User: The target is allergen Asp f 7 from Termitomyces sp. J132.

Target sequence: MRFGIILSLVLPIAAFAYPTTSSADNYQLANRNTGEVELHKRFSNSRWTFYNVGLGACGKVNIPSDFVVALNSAQYGQGFPGPNCFKKITMTYQGKTATATIVDKCPGCPVGGLDLSVGLFTFFAPESQGVIFGEWNFSA

Starting binder sequence: EESPAEKMDKMMEKLLEVLEERYDDASEEQKKKIRGHRLNVNRMMEMFKDMRGDMSEEEMQAFFELHREGYGEMFKKELGFDPFQ

Modelled complex:
């Protein structure tokens, strides 16, 4: 018995095991109420609703046709102005892309979620859909 | 003497009081605007309850000053009066 099979080097499964990112990982980082997560990543499966804008938590008045959002509490952060107030975001839904500005806080939004001005929401979908799920990142 | 949080609470209560006082005599177009502003002020009151523990006193003072300016400008532009005069 001197014939050993030494060809057990063919295990290619390890090369398939590392996805680049997941929405769950991004949302967990945002849950720590820091600014770190939004610096480097895209937020997927983000829950988008709409609201009637006016004077928001960031201290500026907006009108419904403005492309603005209220940011979920986890990513809004603490203090005034909130650390992400007036930052631009890039939003994508079903092939449509828009830039919007953070102007408000959304305590009722889930982690990673956004509440959109009516003008911005209707750019992406009819109001009758009520809730849509899109992707976004902080703009460069 | 008054804390920034107390100033904010008093300001928002004043805004609601002024909106209520002007409602019955307003035109139908102005009544629609008053109702919209009431919703916005009520939303801000609830949001401020949520936010006040997350701000320093200096940050709350800045919050109050900018929101007072914002409400003053918005009421003058949309309703034709300064709520703080």
């Amino acid at each position: 018995m001197r014939f050993g099979i030494i060809l057990s080097l063919v295990l290619p499964i390890a090369a398939f095991a590392y996805p680049t990112t997941s929405s769950a990982d991004n949302y967990q980082l945002a849950n720590r109420n820091t600014g770190e997560v939004e610096l480097h990543k895209r937020f997927s499966n983000s829950r988008w609703t709409f609201y009637n804008v006016g004077l928001g938590a960031c201290g500026k008045v907006n009108i419904p046709s403005d492309f603005v959002v209220a940011l979920n509490s986890a990513q809004y952060g603490q203090g005034f102005p909130g650390p992400n107030c007036f930052k631009k975001i890039t939003m994508t839904y079903q092939g449509k892309t828009a830039t919007a500005t953070i102007v408000d806080k959304c305590p009722g939004c889930p982690v990673g979620g956004l509440d959109l001005s009516v003008g911005l929401f209707t750019f992406f979908a009819p109001e009758s859909q009520g809730v849509i799920f899109g992707e976004w990142n902080f703009s460069a | 003497e008054e804390s920034p949080a107390e100033k904010m609470d008093k300001m928002m209560e004043k805004l609601l009081e002024v909106l209520e006082e002007r409602y019955d005599d307003a035109s139908e177009e102005q009544k629609k605007k008053i109702r919209g502003h009431r919703l916005n002020v009520n939303r801000m009151m609830e949001m401020f309850k949520d936010m006040r523990g997350d701000m320093s006193e200096e940050e709350m003072q800045a919050f109050f000053e900018l929101h007072r300016e914002g409400y003053g400008e918005m009421f003058k532009k949309e309703l034709g009066f300064d709520p703080f005069q």

Expert: The structures and outcomes discussed here come from a structural model, so they are plausible predictions that no measurement has verified.

User: The first trial is M51A+H67E. What happens?

Expert: Predicted affinity decreases sharply. In the parent sequence, M51 on helix 2 touches target A57, Y76 and K105, while H67 on helix 3 lies against target L55 and F80 and hydrogen-bonds to the G56 backbone. The variant cannot be placed reliably. Shortening the methionine and putting a charge beside hydrophobic residues could both hurt.

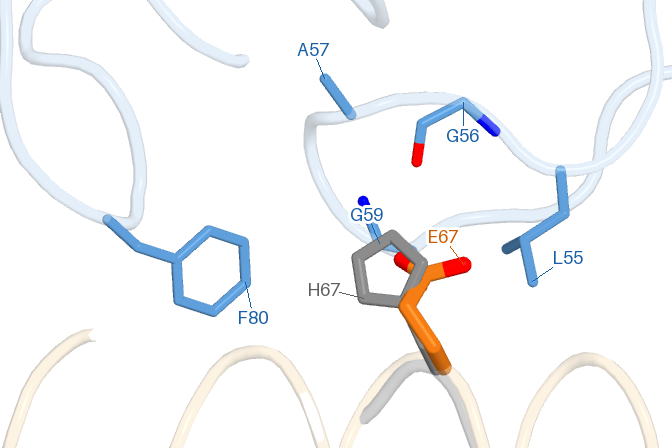
H67E overlaid on the parent's pose near target L55, G56 and F80, with the old side chain gray, the new one orange and target residues blue. In every panel, a dashed line is a polar contact in that particular model; the text follows the consensus of the predictions, so the two can differ.

User: What about D54A+A62P?

Expert: It comes out far behind in the prediction. The binder's loop residue D54 touches target Q78, makes a backbone hydrogen bond with G79 and forms a salt bridge with K105, while binder A62 rests on target F80. Neither replacement keeps a stable contact, and binder D50 also loses target K105 and P107. Proline may distort helix 3, though its effect is not isolated.

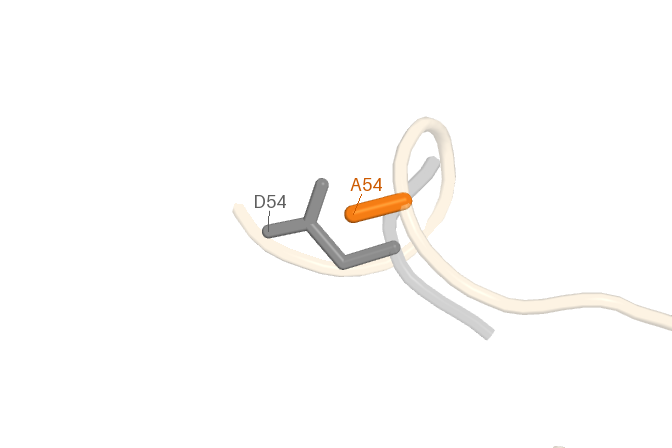
D54A with the old binder overlaid on the new pose and no target residue near enough to draw.

User: How does M51F+E59W fare?

Expert: The pair is computed to be strongly unfavorable, with no dependable pose. Aromatic rings replace the binder's flexible M51, beside target Y76 and K105, and its E59, against target G79. Either ring may be too bulky.

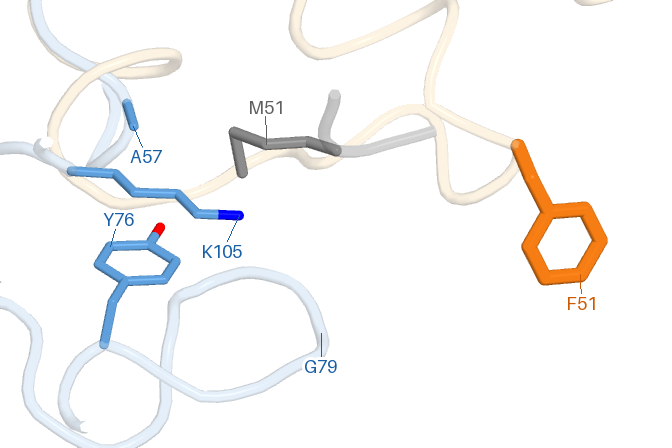
M51F overlaid on the parent's pose beside target A57, Y76, G79 and K105.

User: And E59V alone?

Expert: It is predicted to diminish binding greatly, and the model finds no convincing placement. Binder E59 touches only target G79, which hardly explains so large an effect. Glutamate may help stabilize the beginning of helix 3, which a branched hydrophobic residue would do less well.

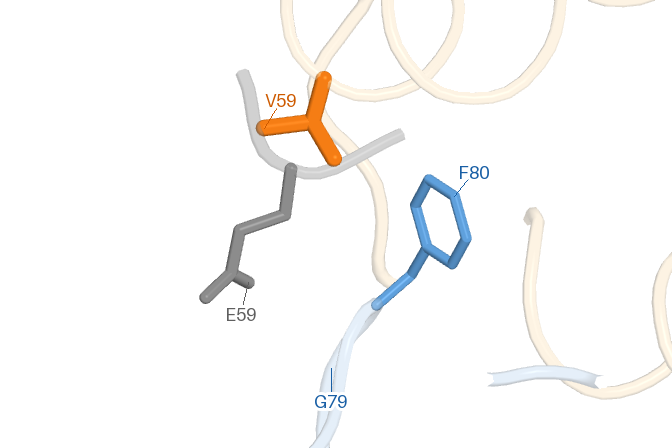
E59V near target G79 and F80.

User: What does D50F+L66V do?

Expert: Predicted affinity falls steeply. Binder D50 on helix 2 pairs with target K105 and touches P107, and binder L66 on helix 3 leans on target F80. The mutations remove a charge and shorten a hydrophobic side chain. With no reliable pose, it is unclear which matters more.

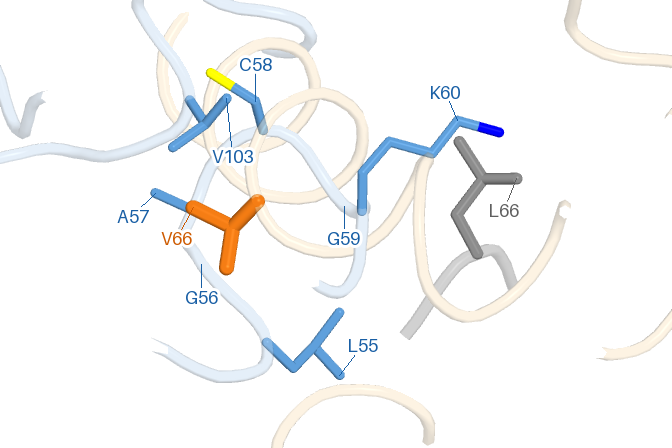
L66V overlaid on the parent's pose near target residues L55 through K60.

User: How about N40R+Y71V?

Expert: This lands well behind the parent sequence in the prediction. The hydrogen bond from binder position 40 moves from the target's L55 backbone to that of V53, and binder V71 only grazes target L55, where the tyrosine sits snugly. Binder M44 and F63 also lose target G56 and A57, suggesting a looser fit along this loop.

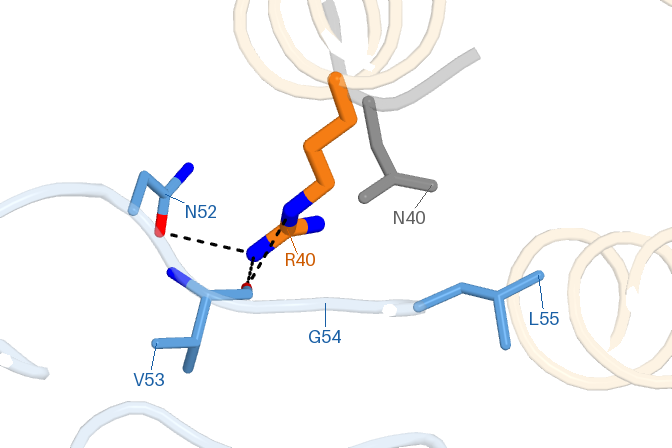
N40R beside target N52, V53, G54 and L55.

User: What happens with L66I?

Expert: Predicted affinity increases. The binder's isoleucine keeps the contact with target F80 and adds one with target G59. It is the same size as leucine but branches nearer the backbone, which probably suits the surface between them. L66I becomes part of the parent sequence.

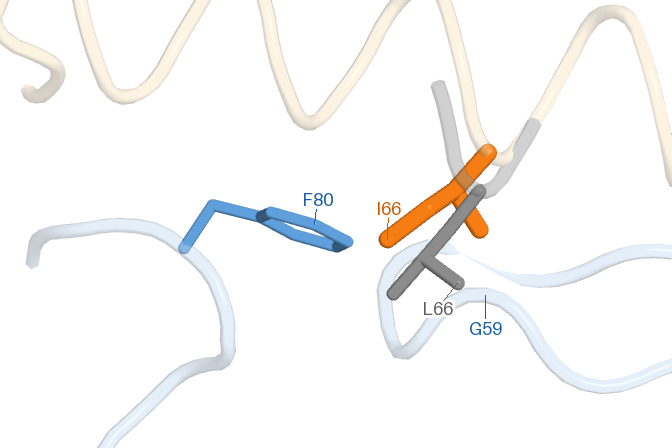
L66I beside target G59 and F80.

User: What is the outcome of M47E+M55V?

Expert: It is computed to be highly unfavorable, and no trustworthy pose emerges. Binder M47 on helix 2 reaches target A57, K105 and P107, while binder M55 in the loop covers target G79 and F80. Glutamate might be repelled by nearby target D104, and valine may be too short to reach F80.

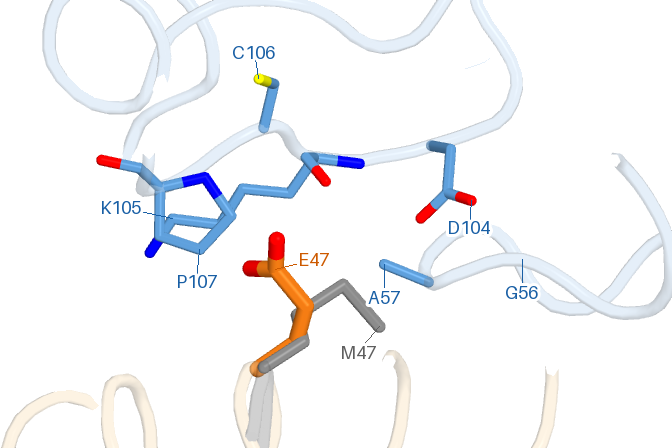
M47E overlaid on the parent's pose near target A57, D104, K105 and P107.

User: And R43L+I66R?

Expert: These mutations are predicted to diminish binding severely, leaving the pose uncertain. Binder R43 on helix 2 lies against target Y51, forms a salt bridge with D104 and hydrogen-bonds to the K105 backbone. Leucine's side chain can make neither polar interaction. Meanwhile, binder R66 would bring a long, charged side chain to target G59 and F80, so either change could be responsible.

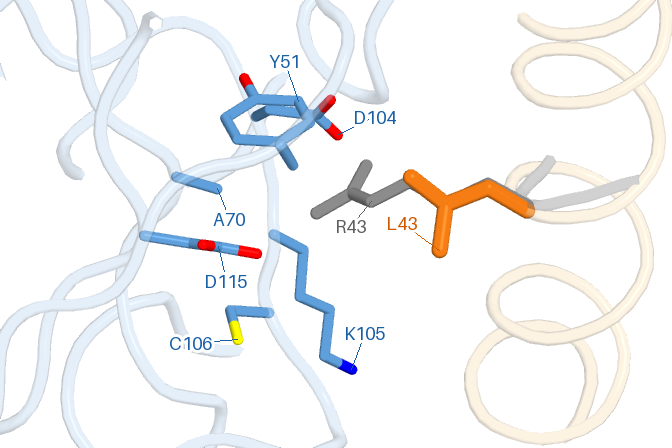
R43L overlaid on the parent's pose near target Y51, D104, K105 and D115.

User: What does M8F+M47V give?

Expert: It comes out ahead in the prediction. Binder position 8 on helix 1 makes no lasting target contact with either residue. V47 retains target P107 but gives up A57 and K105. Binder M51 also loses target A57, while binder D50 gains a hydrogen bond to target S73. The smaller valine may let helix 2 settle differently, or F8 may improve the binder's own packing, and the trial cannot separate these. Both mutations are carried forward.

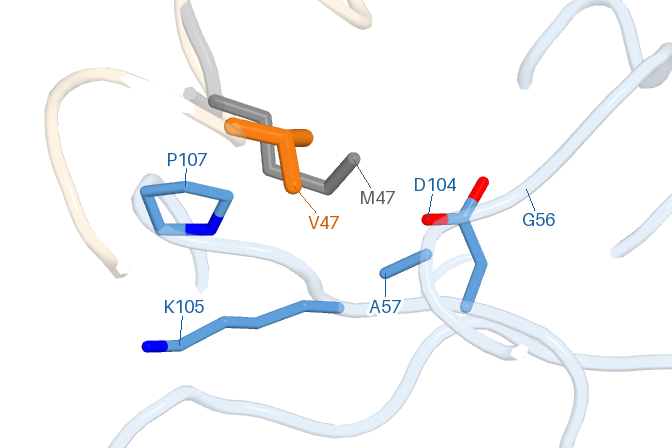
M47V near target A57, K105 and P107.

User: How does M74L+K77R compare?

Expert: Predicted affinity is essentially unchanged. On helix 3, binder M74 touches target G54 and V61, whereas leucine only brushes V61. R77 adds a faint contact with target V61 that lysine lacks. This edge of the interface seems tolerant, and the parent sequence stays.

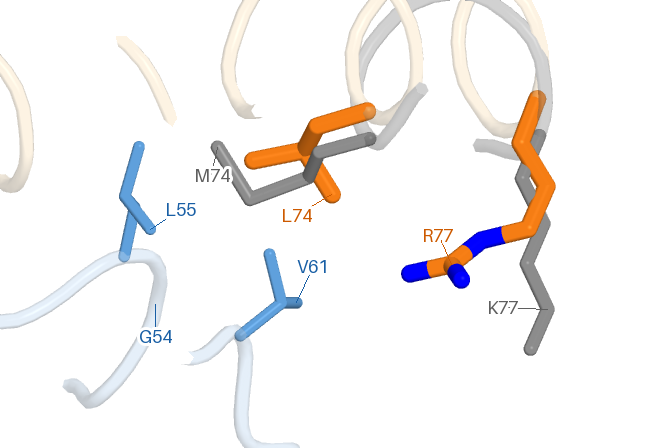
M74L+K77R near target G54, L55 and V61.

User: What about R68Q?

Expert: It is computed to be neutral and is not kept. Neither side chain at this position on the binder's helix 3 engages the target consistently, so the charge appears dispensable.

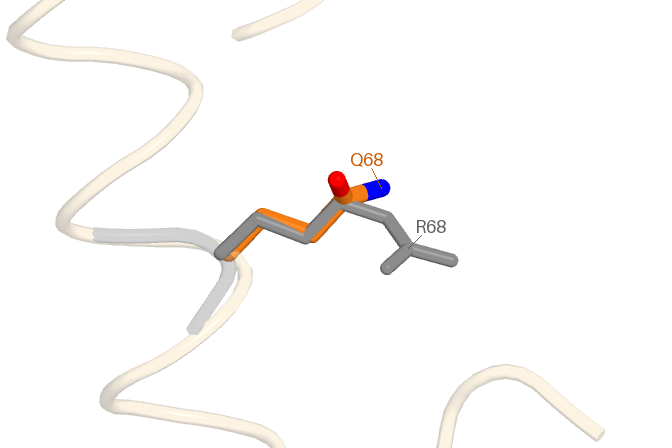
R68Q, with no target residue close enough to show.

User: And R22H+K77R?

Expert: The pair comes out level in the prediction, so neither is adopted. Binder position 22 on helix 1 is off the interface before and after, and R77 again just skims target V61.

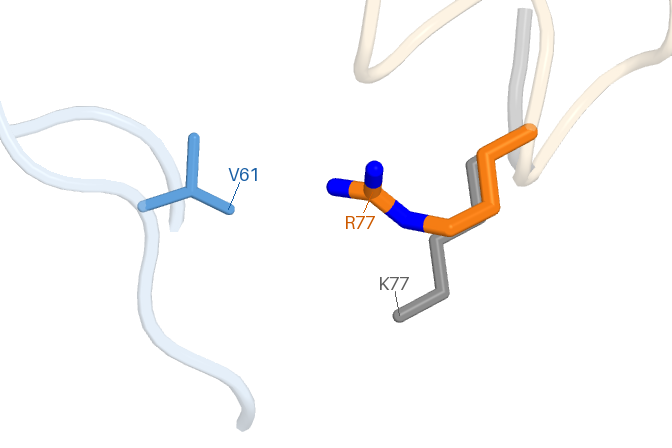
K77R beside target V61.

User: What does E2L do?

Expert: Predicted binding holds steady, and the parent sequence is retained. Position 2, in the binder's opening loop, has no regular target contact either way. Binder N40 loses target G54 and the L55 hydrogen bond, and binder M74 loses target G54. These shifts have no obvious link to the mutation, but suggest those contacts are not essential.

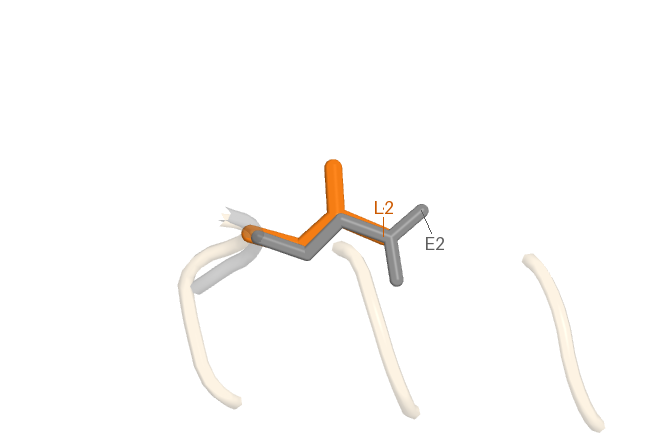
E2L, with no target residue within drawing range.

User: How does D54N fare?

Expert: It is computed to make little difference and is not carried forward. The binder's asparagine loses the salt bridge with target K105 and the hydrogen bond to Q78, yet still touches Q78 and keeps the backbone hydrogen bond with G79. The loop's fit therefore seems more important than this charge.

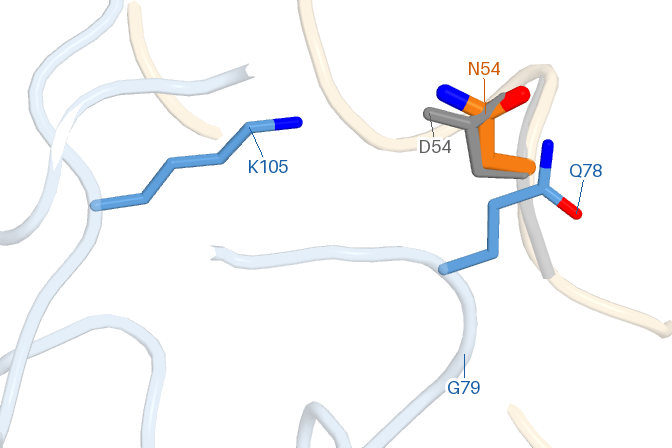
D54N beside target Q78, G79 and K105.

User: What happens with D50Q+H67Y?

Expert: Predicted affinity decreases markedly. Binder Q50 still contacts target S73, K105 and P107, but without the salt bridge. Binder Y67 keeps the histidine's contacts and adds others, including a hydrogen bond to the target's G59 backbone. However, binder D54 loses its packing against target Q78 and its backbone bond with G79. The missing charge or the larger ring may shift the binder, outweighing the new contacts.

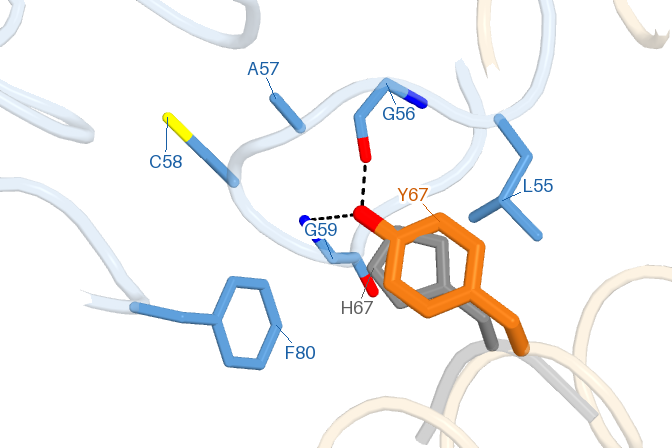
H67Y near target L55, G56, G59 and F80.

User: What about I66Q+Y71F?

Expert: It runs about even with the parent sequence in the prediction, and is not kept. Binder Q66 still lies against target G59 and F80 and adds a hydrogen bond to that glycine's backbone, which may offset its weaker hydrophobicity. Binder F71 maintains the contact with target L55, suggesting the ring matters more than the hydroxyl.

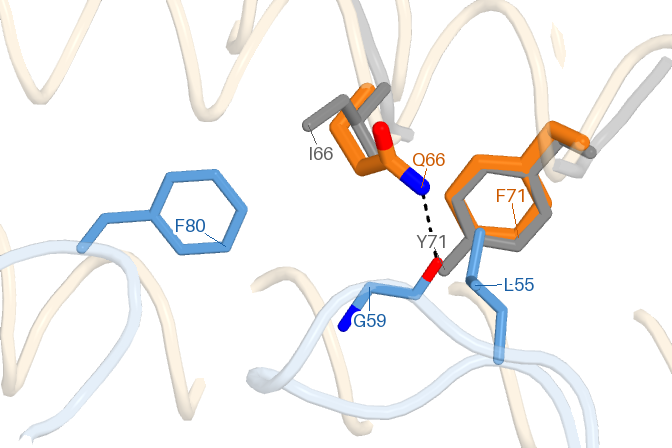
I66Q+Y71F beside target L55, G59 and F80.

User: And G72A?

Expert: Predicted affinity barely moves, so the parent sequence stands. Alanine generally suits a helix better than glycine, but neither makes a persistent target contact from this spot on the binder's helix 3.

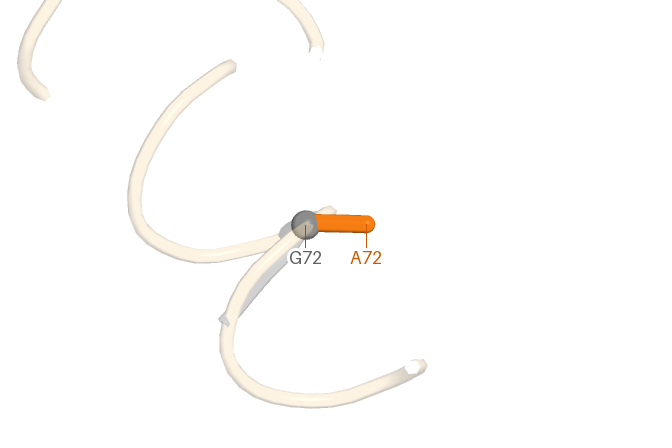
G72A, with no target residue nearby to draw.

User: Which design is best overall, and what does this target want from a binder?

Expert: The best carries M8F+M47V+L66I. It comes out far ahead of the starting binder in the prediction, with a confidently modelled interface.

Its sequence is: EESPAEKFDKMMEKLLEVLEERYDDASEEQKKKIRGHRLNVNRMMEVFKDMRGDMSEEEMQAFFEIHREGYGEMFKKELGFDPFQ

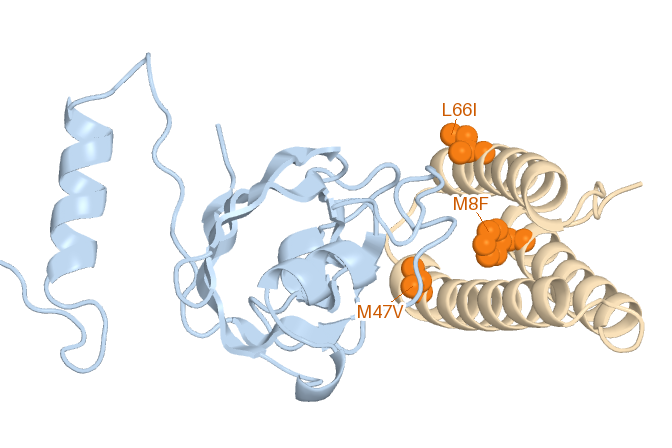
The final complex, with the target pale blue, the binder pale orange and side chains that differ from the start as orange spheres.

On the binder's helix 2, the predictions favor R43 pairing with target D104 and D115, a compact V47 against target P107, an acidic D50 meeting target S73 and K105, and a flexible M51 against target Y76. In the following loop, they favor aspartate or asparagine at binder position 54, with its backbone bonded to target G79.

Target F80 is best surrounded by binder M55, A62, F63, I66 and H67, with glutamine also tolerated at 66 when paired with F71. The predictions also favor an aromatic ring at binder position 71 against target L55, and keeping binder E59.

The clearest thing to avoid is valine at binder position 59. Other warnings come from paired mutations and are less certain: removing the charge at 43 or 50, adding one at 40, 47, 66 or 67, putting proline at 62, shrinking 51, 54, 55, 66 or 71, and placing larger rings at 51, 59 or 67. The changes tried at binder positions 2, 22, 68, 72, 74 and 77 have little predicted effect.